# A minibinder for an ArsR family transcriptional regulator from a Nitrososphaeria archaeon

Target sequence: MPKGYSEPLILKTLLNAPLTVSQIERKTRIKKPTIYLSVNRLRRKGLIKAGRERRNKRWMLTQKGRIAAKNRILGERIVSRMINQLRKALSLGISMREIERMVLSKK

Starting binder: MRLLRRIFRMLLRFLKDNGGDPPDPPPFDPDDDREVAKDFVKDFAKDFKRFISLLKEGGEDDKEEFVFFALFFEAERA

Computed backbone of the complex, before any changes:
């Protein structure tokens, strides 16, 4: 599992609803020790906050966290489309070098 | 700008690692295929600029990490 995988996944998962650590574990399949570390990092970045529950606190997105989660989802969709566009172009015979020239040329 | 070049290279590396499939069938019309390919590249360039703007606006601490995980999820979708 690549380092840092847990934070973006947890962030996106919380977009649907506030969740406890056990609920996050069930939805993400990330082990609890890793979730605790990731949640602490997300909290320090101001992206999530704890609810007021005495036990089994629910973690929820801040406004900053909601923006970040939505940006991740949108960005993932754009990346998927970009990969498809490049695959189609390459399958029709244009080279990666020609693509680079077309994309990175001065405007 | 190093961000543009780095992210573009990440996309190309992903394609090399995840695109080594059987040879495509021969094109029916090489000149027509080239023009269609260029249209896909133009669409890619528009999306690429939008994506770079999203990364800059989004305030992500590690923009390359963002791209890495977006590609990781793309690979898992297959």

Nothing here has been assayed; every structure and every effect on binding is a model's prediction.

## The patches around target Arg72 and Arg87

The first mutant applies Asp24Asn/Ala37Val/Phe66Ile/Phe72Tyr to the starting binder, our initial reference. Binder Asp24 grazes target Ser91, Ala37 sits against target Ala89, Leu92 and Ile94, Phe66 covers target Asn71, Arg72 and Gly75, and Phe72 meets target Tyr5. Consider these edits together, and the prediction is weaker binding. Val37 touches target Met102 instead, Ile66 keeps only target Arg72, and neighbours of Val37 leave target Leu92. Valine may be too bulky for alanine's place.

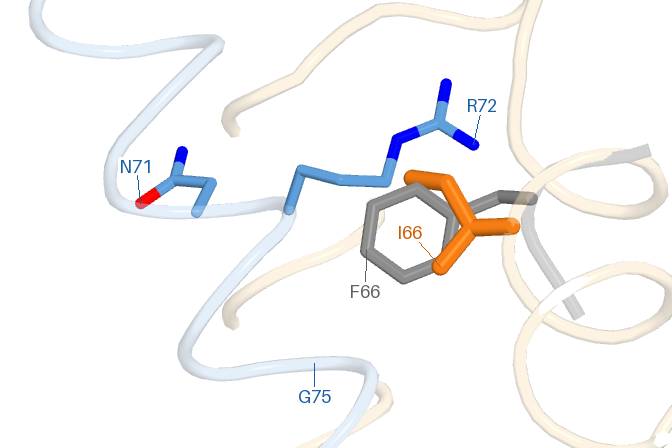
Phe66Ile beside target Asn71, Arg72 and Gly75, with the old side chain gray, the new one orange and target residues blue. These views use one predicted model apiece and draw its polar contacts as dashes; the text goes by what most predictions agree on, which may be fewer bonds.

In Asn18Asp/Phe48Val/Arg50Tyr/Leu71Ile, the original Asn18 makes a backbone hydrogen bond with target Arg87, while Phe48 touches target Met82 and Val103, Arg50 target Ile78, and Leu71 target Val79 and Ile83. Predicted affinity goes sharply down. Asp18 gains a salt bridge to target Arg87, but Val48 loses target Val103 and Ile71 loses target Ile83. The new charge pair apparently cannot make up for thinner hydrophobic packing.

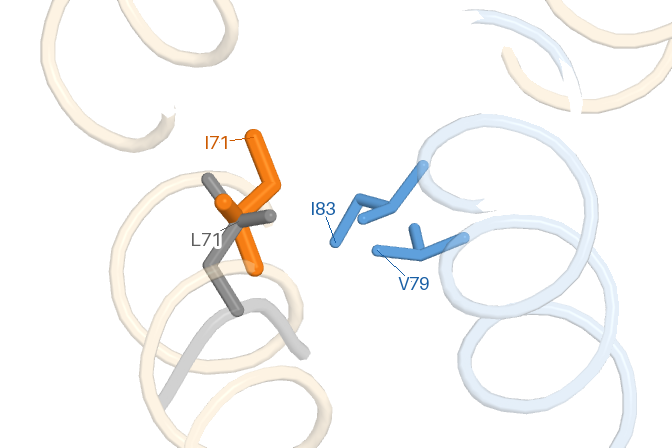
Leu71Ile with target Val79 and Ile83.

Leu15Val/Phe40Asp/Arg50Trp/Phe66Glu changes positions 50 and 66 along with Leu15, which lies on target Ile83, Leu86 and Arg87, and Phe40, which lies on target Lys88, Ala89 and Leu92. Should these edits be adopted, the target is expected to be held far more weakly. The model cannot place this binder reliably, so contacts offer no explanation, though trading two interface rings for acids is a plausible cost.

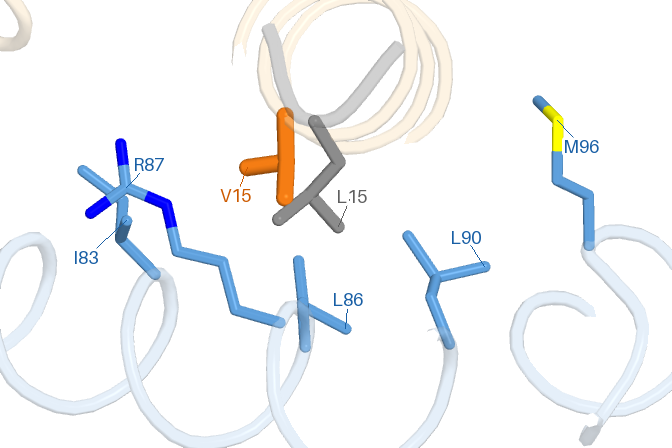
Leu15Val among target Ile83, Leu86, Arg87, Leu90 and Met96.

Glu60Val/Glu65Gln/Phe66Val/Phe68Tyr replaces the glutamates that form salt bridges with target Arg72, the ring covering it, and Phe68, which touches target Pro2. Consider this combination, which is predicted to worsen binding greatly. Positions 60, 65 and 66 disengage and the binder shifts, with Tyr68 now hydrogen-bonding to target Arg72. That bond seems a poor substitute for the earlier mix of charge and aromatic cover.

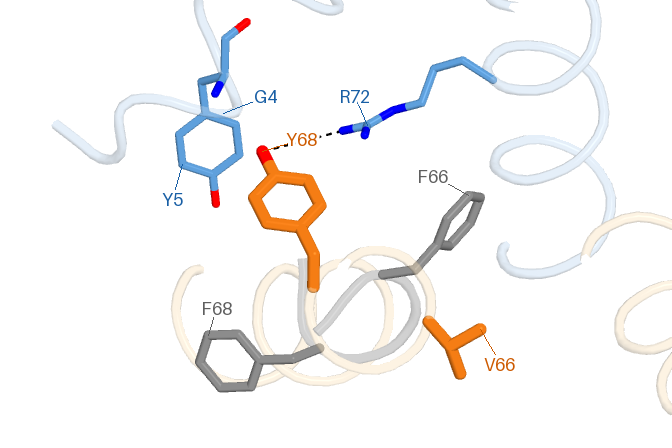
Phe66Val/Phe68Tyr near target Gly4, Tyr5 and Arg72, with the old binder overlaid on the new pose.

Glu65Lys/Phe66Trp/Ala70Asn/Phe72Val alters the binder's third helix, where Glu65 and Phe66 engage target Arg72, Ala70 fits against target Glu76 and Val79, and Phe72 meets target Tyr5. Modelled affinity falls steeply. Lys65 makes no lasting contact, Trp66 misses target Asn71, Asn70 keeps only target Val79, and Val72 merely grazes target Pro2. A lysine near arginine and a polar group against valine both look unfavorable.

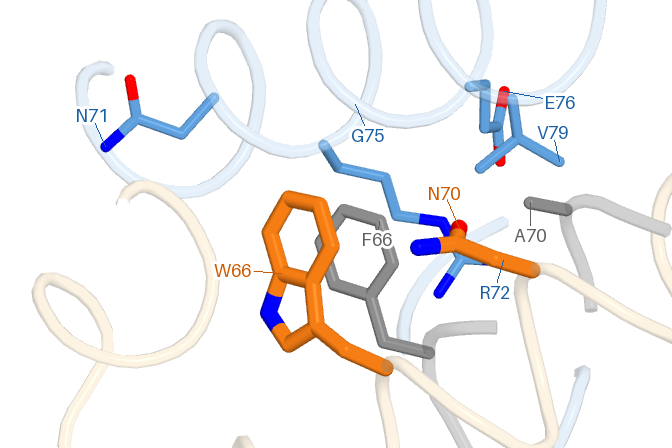
Phe66Trp/Ala70Asn along target Asn71, Arg72, Gly75, Glu76 and Val79.

## The target's N-terminus and the edges of the interface

Phe40Tyr/Ala45Lys/Asp47Asn/Phe69His starts from Phe40 on target Lys88, Ala89 and Leu92, Ala45 just reaching target Val103, Asp47 paired with target Arg81 and Gln85, and Phe69 on the target's N-terminal residues. Should it be adopted, the model expects a tighter hold, so this mutant becomes the reference. Tyr40 preserves the ring's contacts, while Lys45 and His69 hydrogen-bond to the target backbone at Met102 and Gly4, respectively. Asn47 gives up the salt bridge but still bonds to target Gln85. Adding hydrogen bonds while retaining most packing probably helps, though no edit can be credited alone.

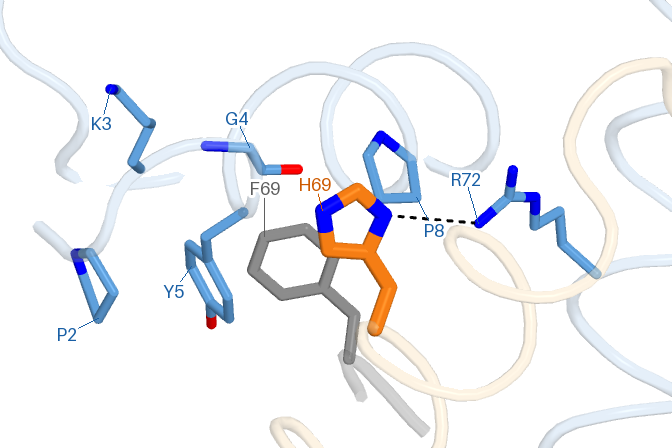
Phe69His near target Pro2, Lys3, Gly4, Tyr5, Pro8 and Arg72.

Phe14Met/Asp24Lys/Glu60Lys/Glu65Leu removes a ring from target Ile83, changes the now unengaged Asp24, and replaces both acidic partners of target Arg72. Consider the set, which tends to worsen binding in the model. Both salt bridges vanish, Met14 finds no steady partner, and binder Leu11 and Leu15 also leave target Ile83. Either patch could account for the loss.

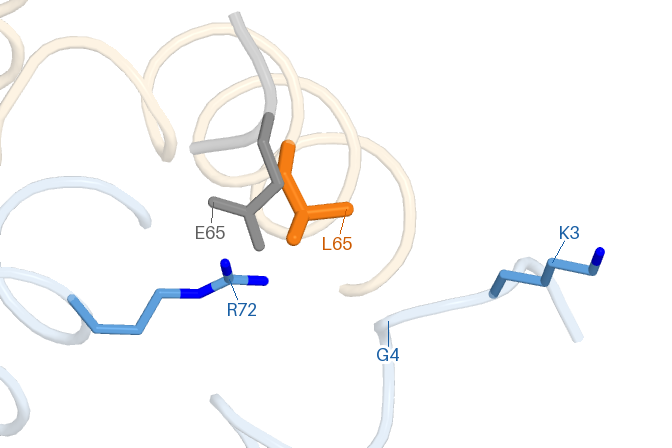
Glu65Leu near target Lys3, Gly4 and Arg72.

## The hydrophobic face around target Met82 and Leu86

In Leu11Gln/Phe44Tyr/Phe68Tyr/Glu74Asp, the original Leu11 touches target Met82 and Ile83, Phe44 rests on target Met82, Leu86 and Val103, Phe68 is currently unengaged, and Glu74 hydrogen-bonds to target Ser80 and touches target Ile83. Predicted affinity is down. Tyr44 retains its contacts, but Gln11 loses target Met82 and the shorter Asp74 loses target Ile83. Polar groups at 11 and 44 may be costly to bury on this oily surface.

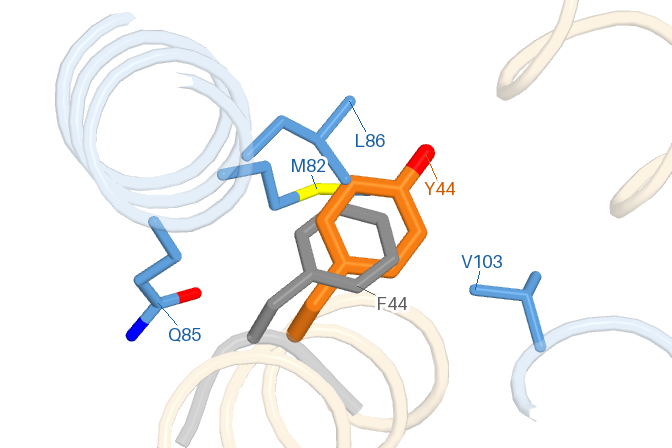
Phe44Tyr against target Met82, Gln85, Leu86 and Val103.

Met1Ser/Gly19Pro/Phe44Ala/Phe73Ala changes two unengaged loop residues, the central Phe44, and Phe73, which touches target Tyr5, Leu9, Lys12 and Glu76. Should these edits be adopted, the target is predicted to be held more tightly, and they carry forward as the reference. Pro19 makes a backbone hydrogen bond with target Arg87. Both alanines touch less, but binder Phe8 now reaches target Leu86 and Lys45 bonds to the backbone of target Ser105. Removing bulk may let the helices settle, and proline may stiffen the loop.

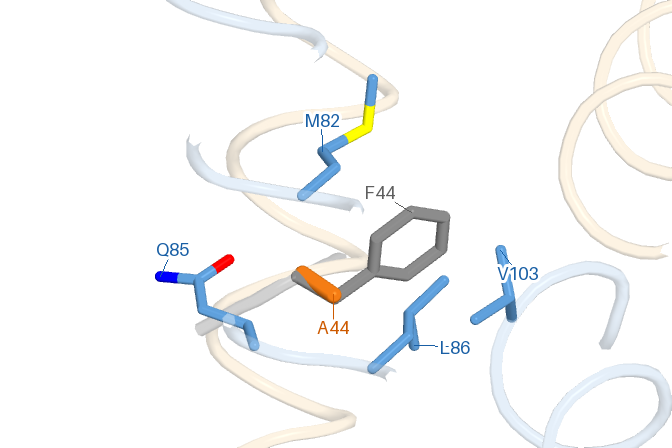
Phe44Ala against target Met82, Gln85, Leu86 and Val103.

Phe14Arg/Ala44Leu/Leu71Pro/Glu74Ser involves Ala44, beside target Gln85 and Leu86, and Phe14, Leu71 and Glu74, which all touch target Ile83. Consider this mutant, which is expected to bind more weakly. Leu44 regains target Met82 and Val103, and Arg14 reaches target Val79 as well as Ile83, but Pro71 and Ser74 disengage. Proline probably disturbs the third helix, since it cannot donate a backbone hydrogen bond.

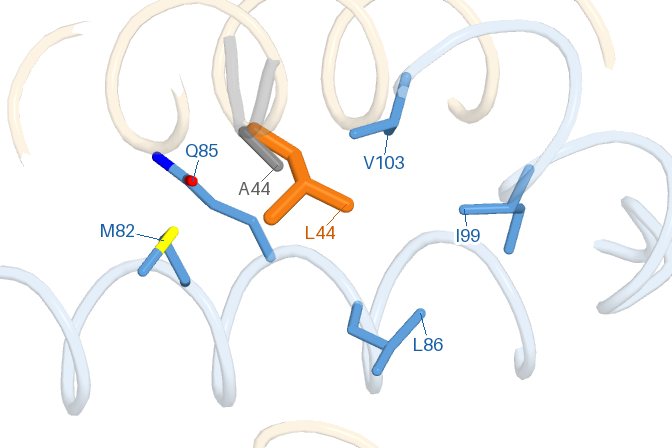
Ala44Leu among target Met82, Gln85, Leu86, Ile99 and Val103.

Phe8Trp/Phe14Ile/Val41Trp/Leu54Gln replaces Phe8, on target Leu86 and the target's last helix, Phe14, on target Ile83, Val41, on target Ile94, Ile99 and Met102, and Leu54, on target Asn71 and Leu74. Computed affinity drops sharply. No dependable binding arrangement emerges, so the cause is uncertain, but two tryptophans may overfill the space around target Ile99.

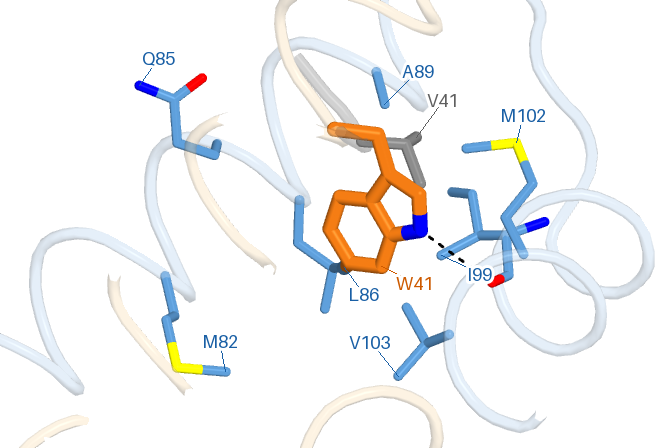
Val41Trp among target Met82, Gln85, Leu86, Ala89, Ile99, Met102 and Val103.

In Leu11Ala/Lys38Phe/Ala44Asp/Phe68Met, the outgoing residues touch target Met82, Met102, Leu86 and Pro2, respectively. Should this set be adopted, the predicted hold is much weaker. Phe38 adds target Ile94 and Glu98, but binder Val41 loses target Ile94 and Lys45 loses its bond to target Met102. Asp44 lies against target Met82 and Gln85 without a compensating charge, a likely penalty.

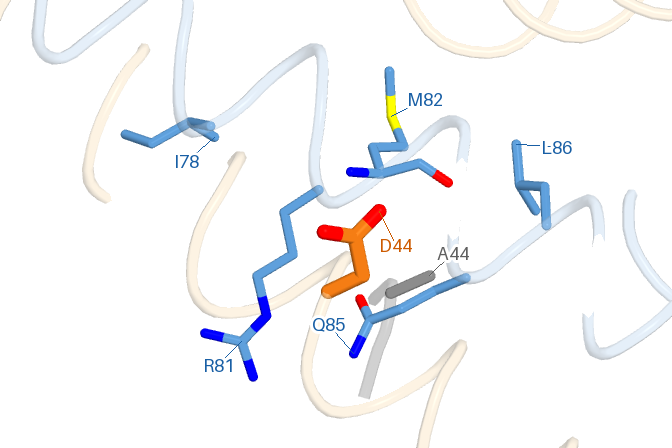
Ala44Asp near target Ile78, Arg81, Met82, Gln85 and Leu86.

Leu15Met/Val41Ile/Ala44Met/Phe66Leu swaps nonpolar residues at Leu15 and Ala44, both on target Leu86, Val41, on target Ile99 and its neighbours, and Phe66, on target Asn71, Arg72 and Gly75. Consider these swaps, which are predicted to weaken binding greatly. Met15 and Ile41 keep their partners and Met44 adds target Met82, while Leu66 retains only target Arg72. Crowding and the missing ring may matter, but the contacts do not explain so large a drop.

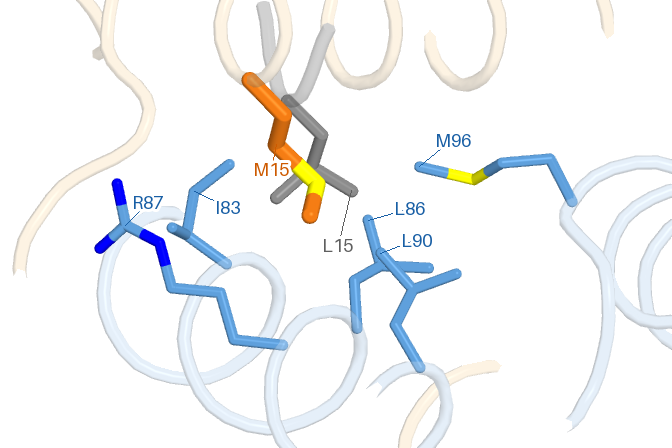
Leu15Met among target Ile83, Leu86, Arg87, Leu90 and Met96.

## The flanks at target Ile83, Asn71 and Val103

Phe14Leu/Leu15Phe/Glu60Asp/Phe66Tyr changes Phe14 and Leu15, both on target Ile83, and Glu60 and Phe66, both at target Arg72. Modelled affinity goes far down. Phe15 adds target Leu90, and Tyr66 hydrogen-bonds to target Asn71 and Gly75. However, Leu14 and Asp60 disengage, and binder Phe51 loses target Ile78 and Met82. The local gains may come at the expense of the central fit.

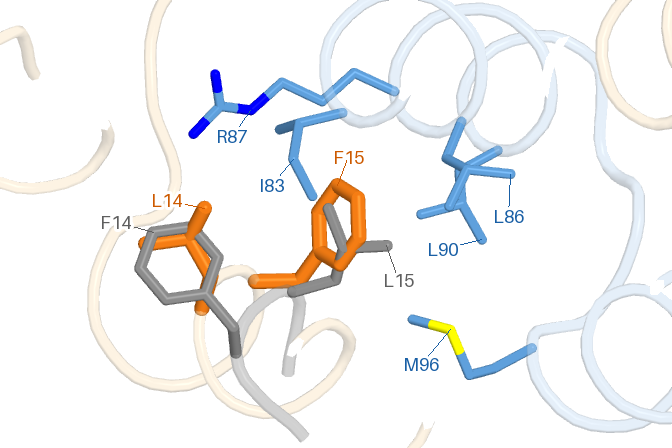
Leu15Phe/Phe14Leu near target Ile83, Leu86, Arg87, Leu90 and Met96.

Phe8Leu/Leu54Phe/Gly58Ile/Phe72Tyr starts from Phe8 on target Leu86, Ile99, Glu100, Val103 and Leu104, Leu54 on target Asn71 and Leu74, Gly58 grazing target Asn71, and Phe72 on target Met1, Pro2 and Tyr5. Should these edits be adopted, a tighter hold is predicted, making this the new reference. Leu8 gives up target Leu86 and Ile99, Phe54 adds target Gly75, and Ile58 rests against target Asn71. Fuller cover near target Asn71 may explain the gain. Tyr72 keeps the same partners and also appeared in a mutant predicted to be weaker, so its contribution is unclear.

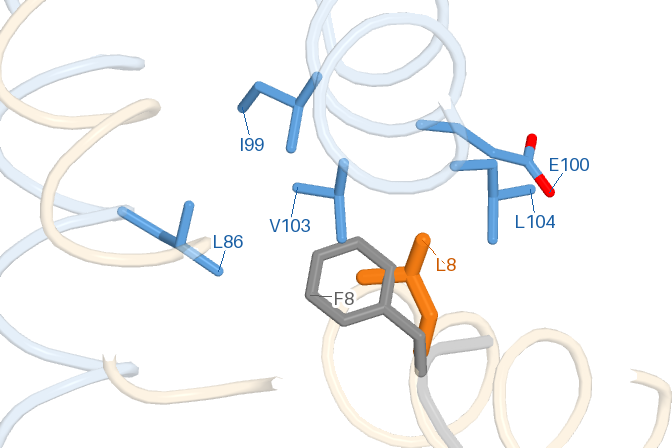
Phe8Leu near target Leu86, Ile99, Glu100, Val103 and Leu104.

Pro19Tyr/Tyr40Asp/Lys45Leu/Phe66Gln replaces Pro19, bonded through its backbone to target Arg87, Tyr40, spanning target Gln85 to Leu92, Lys45, bonded to the target backbone at Met102 and Ser105, and Phe66, on target Arg72 and Gly75. Consider this mutant, whose predicted binding is far worse. The hydrogen bonds at 19 and 45 disappear, and Gln66 keeps only target Arg72. Asp40 forms a salt bridge with target Lys88 but leaves target Ala89 and Leu92, probably a poor trade.

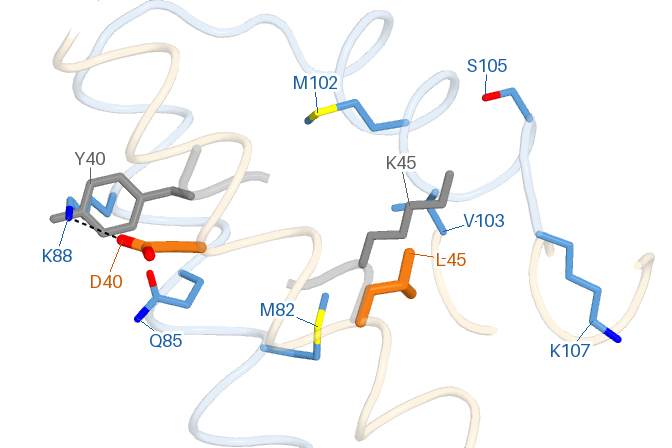
Lys45Leu/Tyr40Asp near target Met82, Gln85, Lys88, Met102, Val103, Ser105 and Lys107.

## The whole interface

The best design is the reference produced by Phe8Leu/Leu54Phe/Gly58Ile/Phe72Tyr, which also carries Phe40Tyr/Ala45Lys/Asp47Asn/Phe69His and Met1Ser/Gly19Pro/Phe44Ala/Phe73Ala. It is predicted to bind far better than the starting binder, with a confidently modelled interface.

Final binder: SRLLRRILRMLLRFLKDNPGDPPDPPPFDPDDDREVAKDYVKDAKKNFKRFISFLKEIGEDDKEEFVFHALYAEAERA

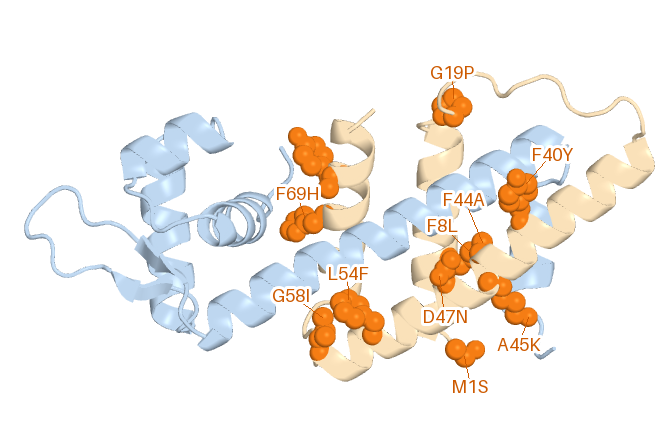
The final complex, with the target pale blue, the binder pale orange and side chains that differ from the start as orange spheres.

Because edits always come in groups, single-position preferences remain inferences. The predictions favor close hydrophobic cover of target Val79, Met82, Ile83 and Leu86 by binder Leu11, Phe14, Leu15, Phe48, Phe51 and Leu71. They favor small residues at binder 37 and 44, valine at 41, leucine at 8, and a ring at 40 over target Ala89 and Leu92. Phe54, Ile58 and Phe66 cover the stretch from target Asn71 to Gly75, and every mutant replacing Phe66 is predicted to bind worse.

At the edges, the model favors hydrogen bonds from binder Lys45 and His69 to the target backbone, from Asn18 and Pro19 to target Arg87, from Asn47 to target Gln85, and from Glu74 to target Ser80. Binder Glu60 and Glu65 seem worth keeping, although their salt bridges with target Arg72 are absent from the final model. The predictions argue against acids at binder 40 or 44, tryptophan at 8 or 41, proline within the third helix, and giving up hydrophobic packing to gain a salt bridge.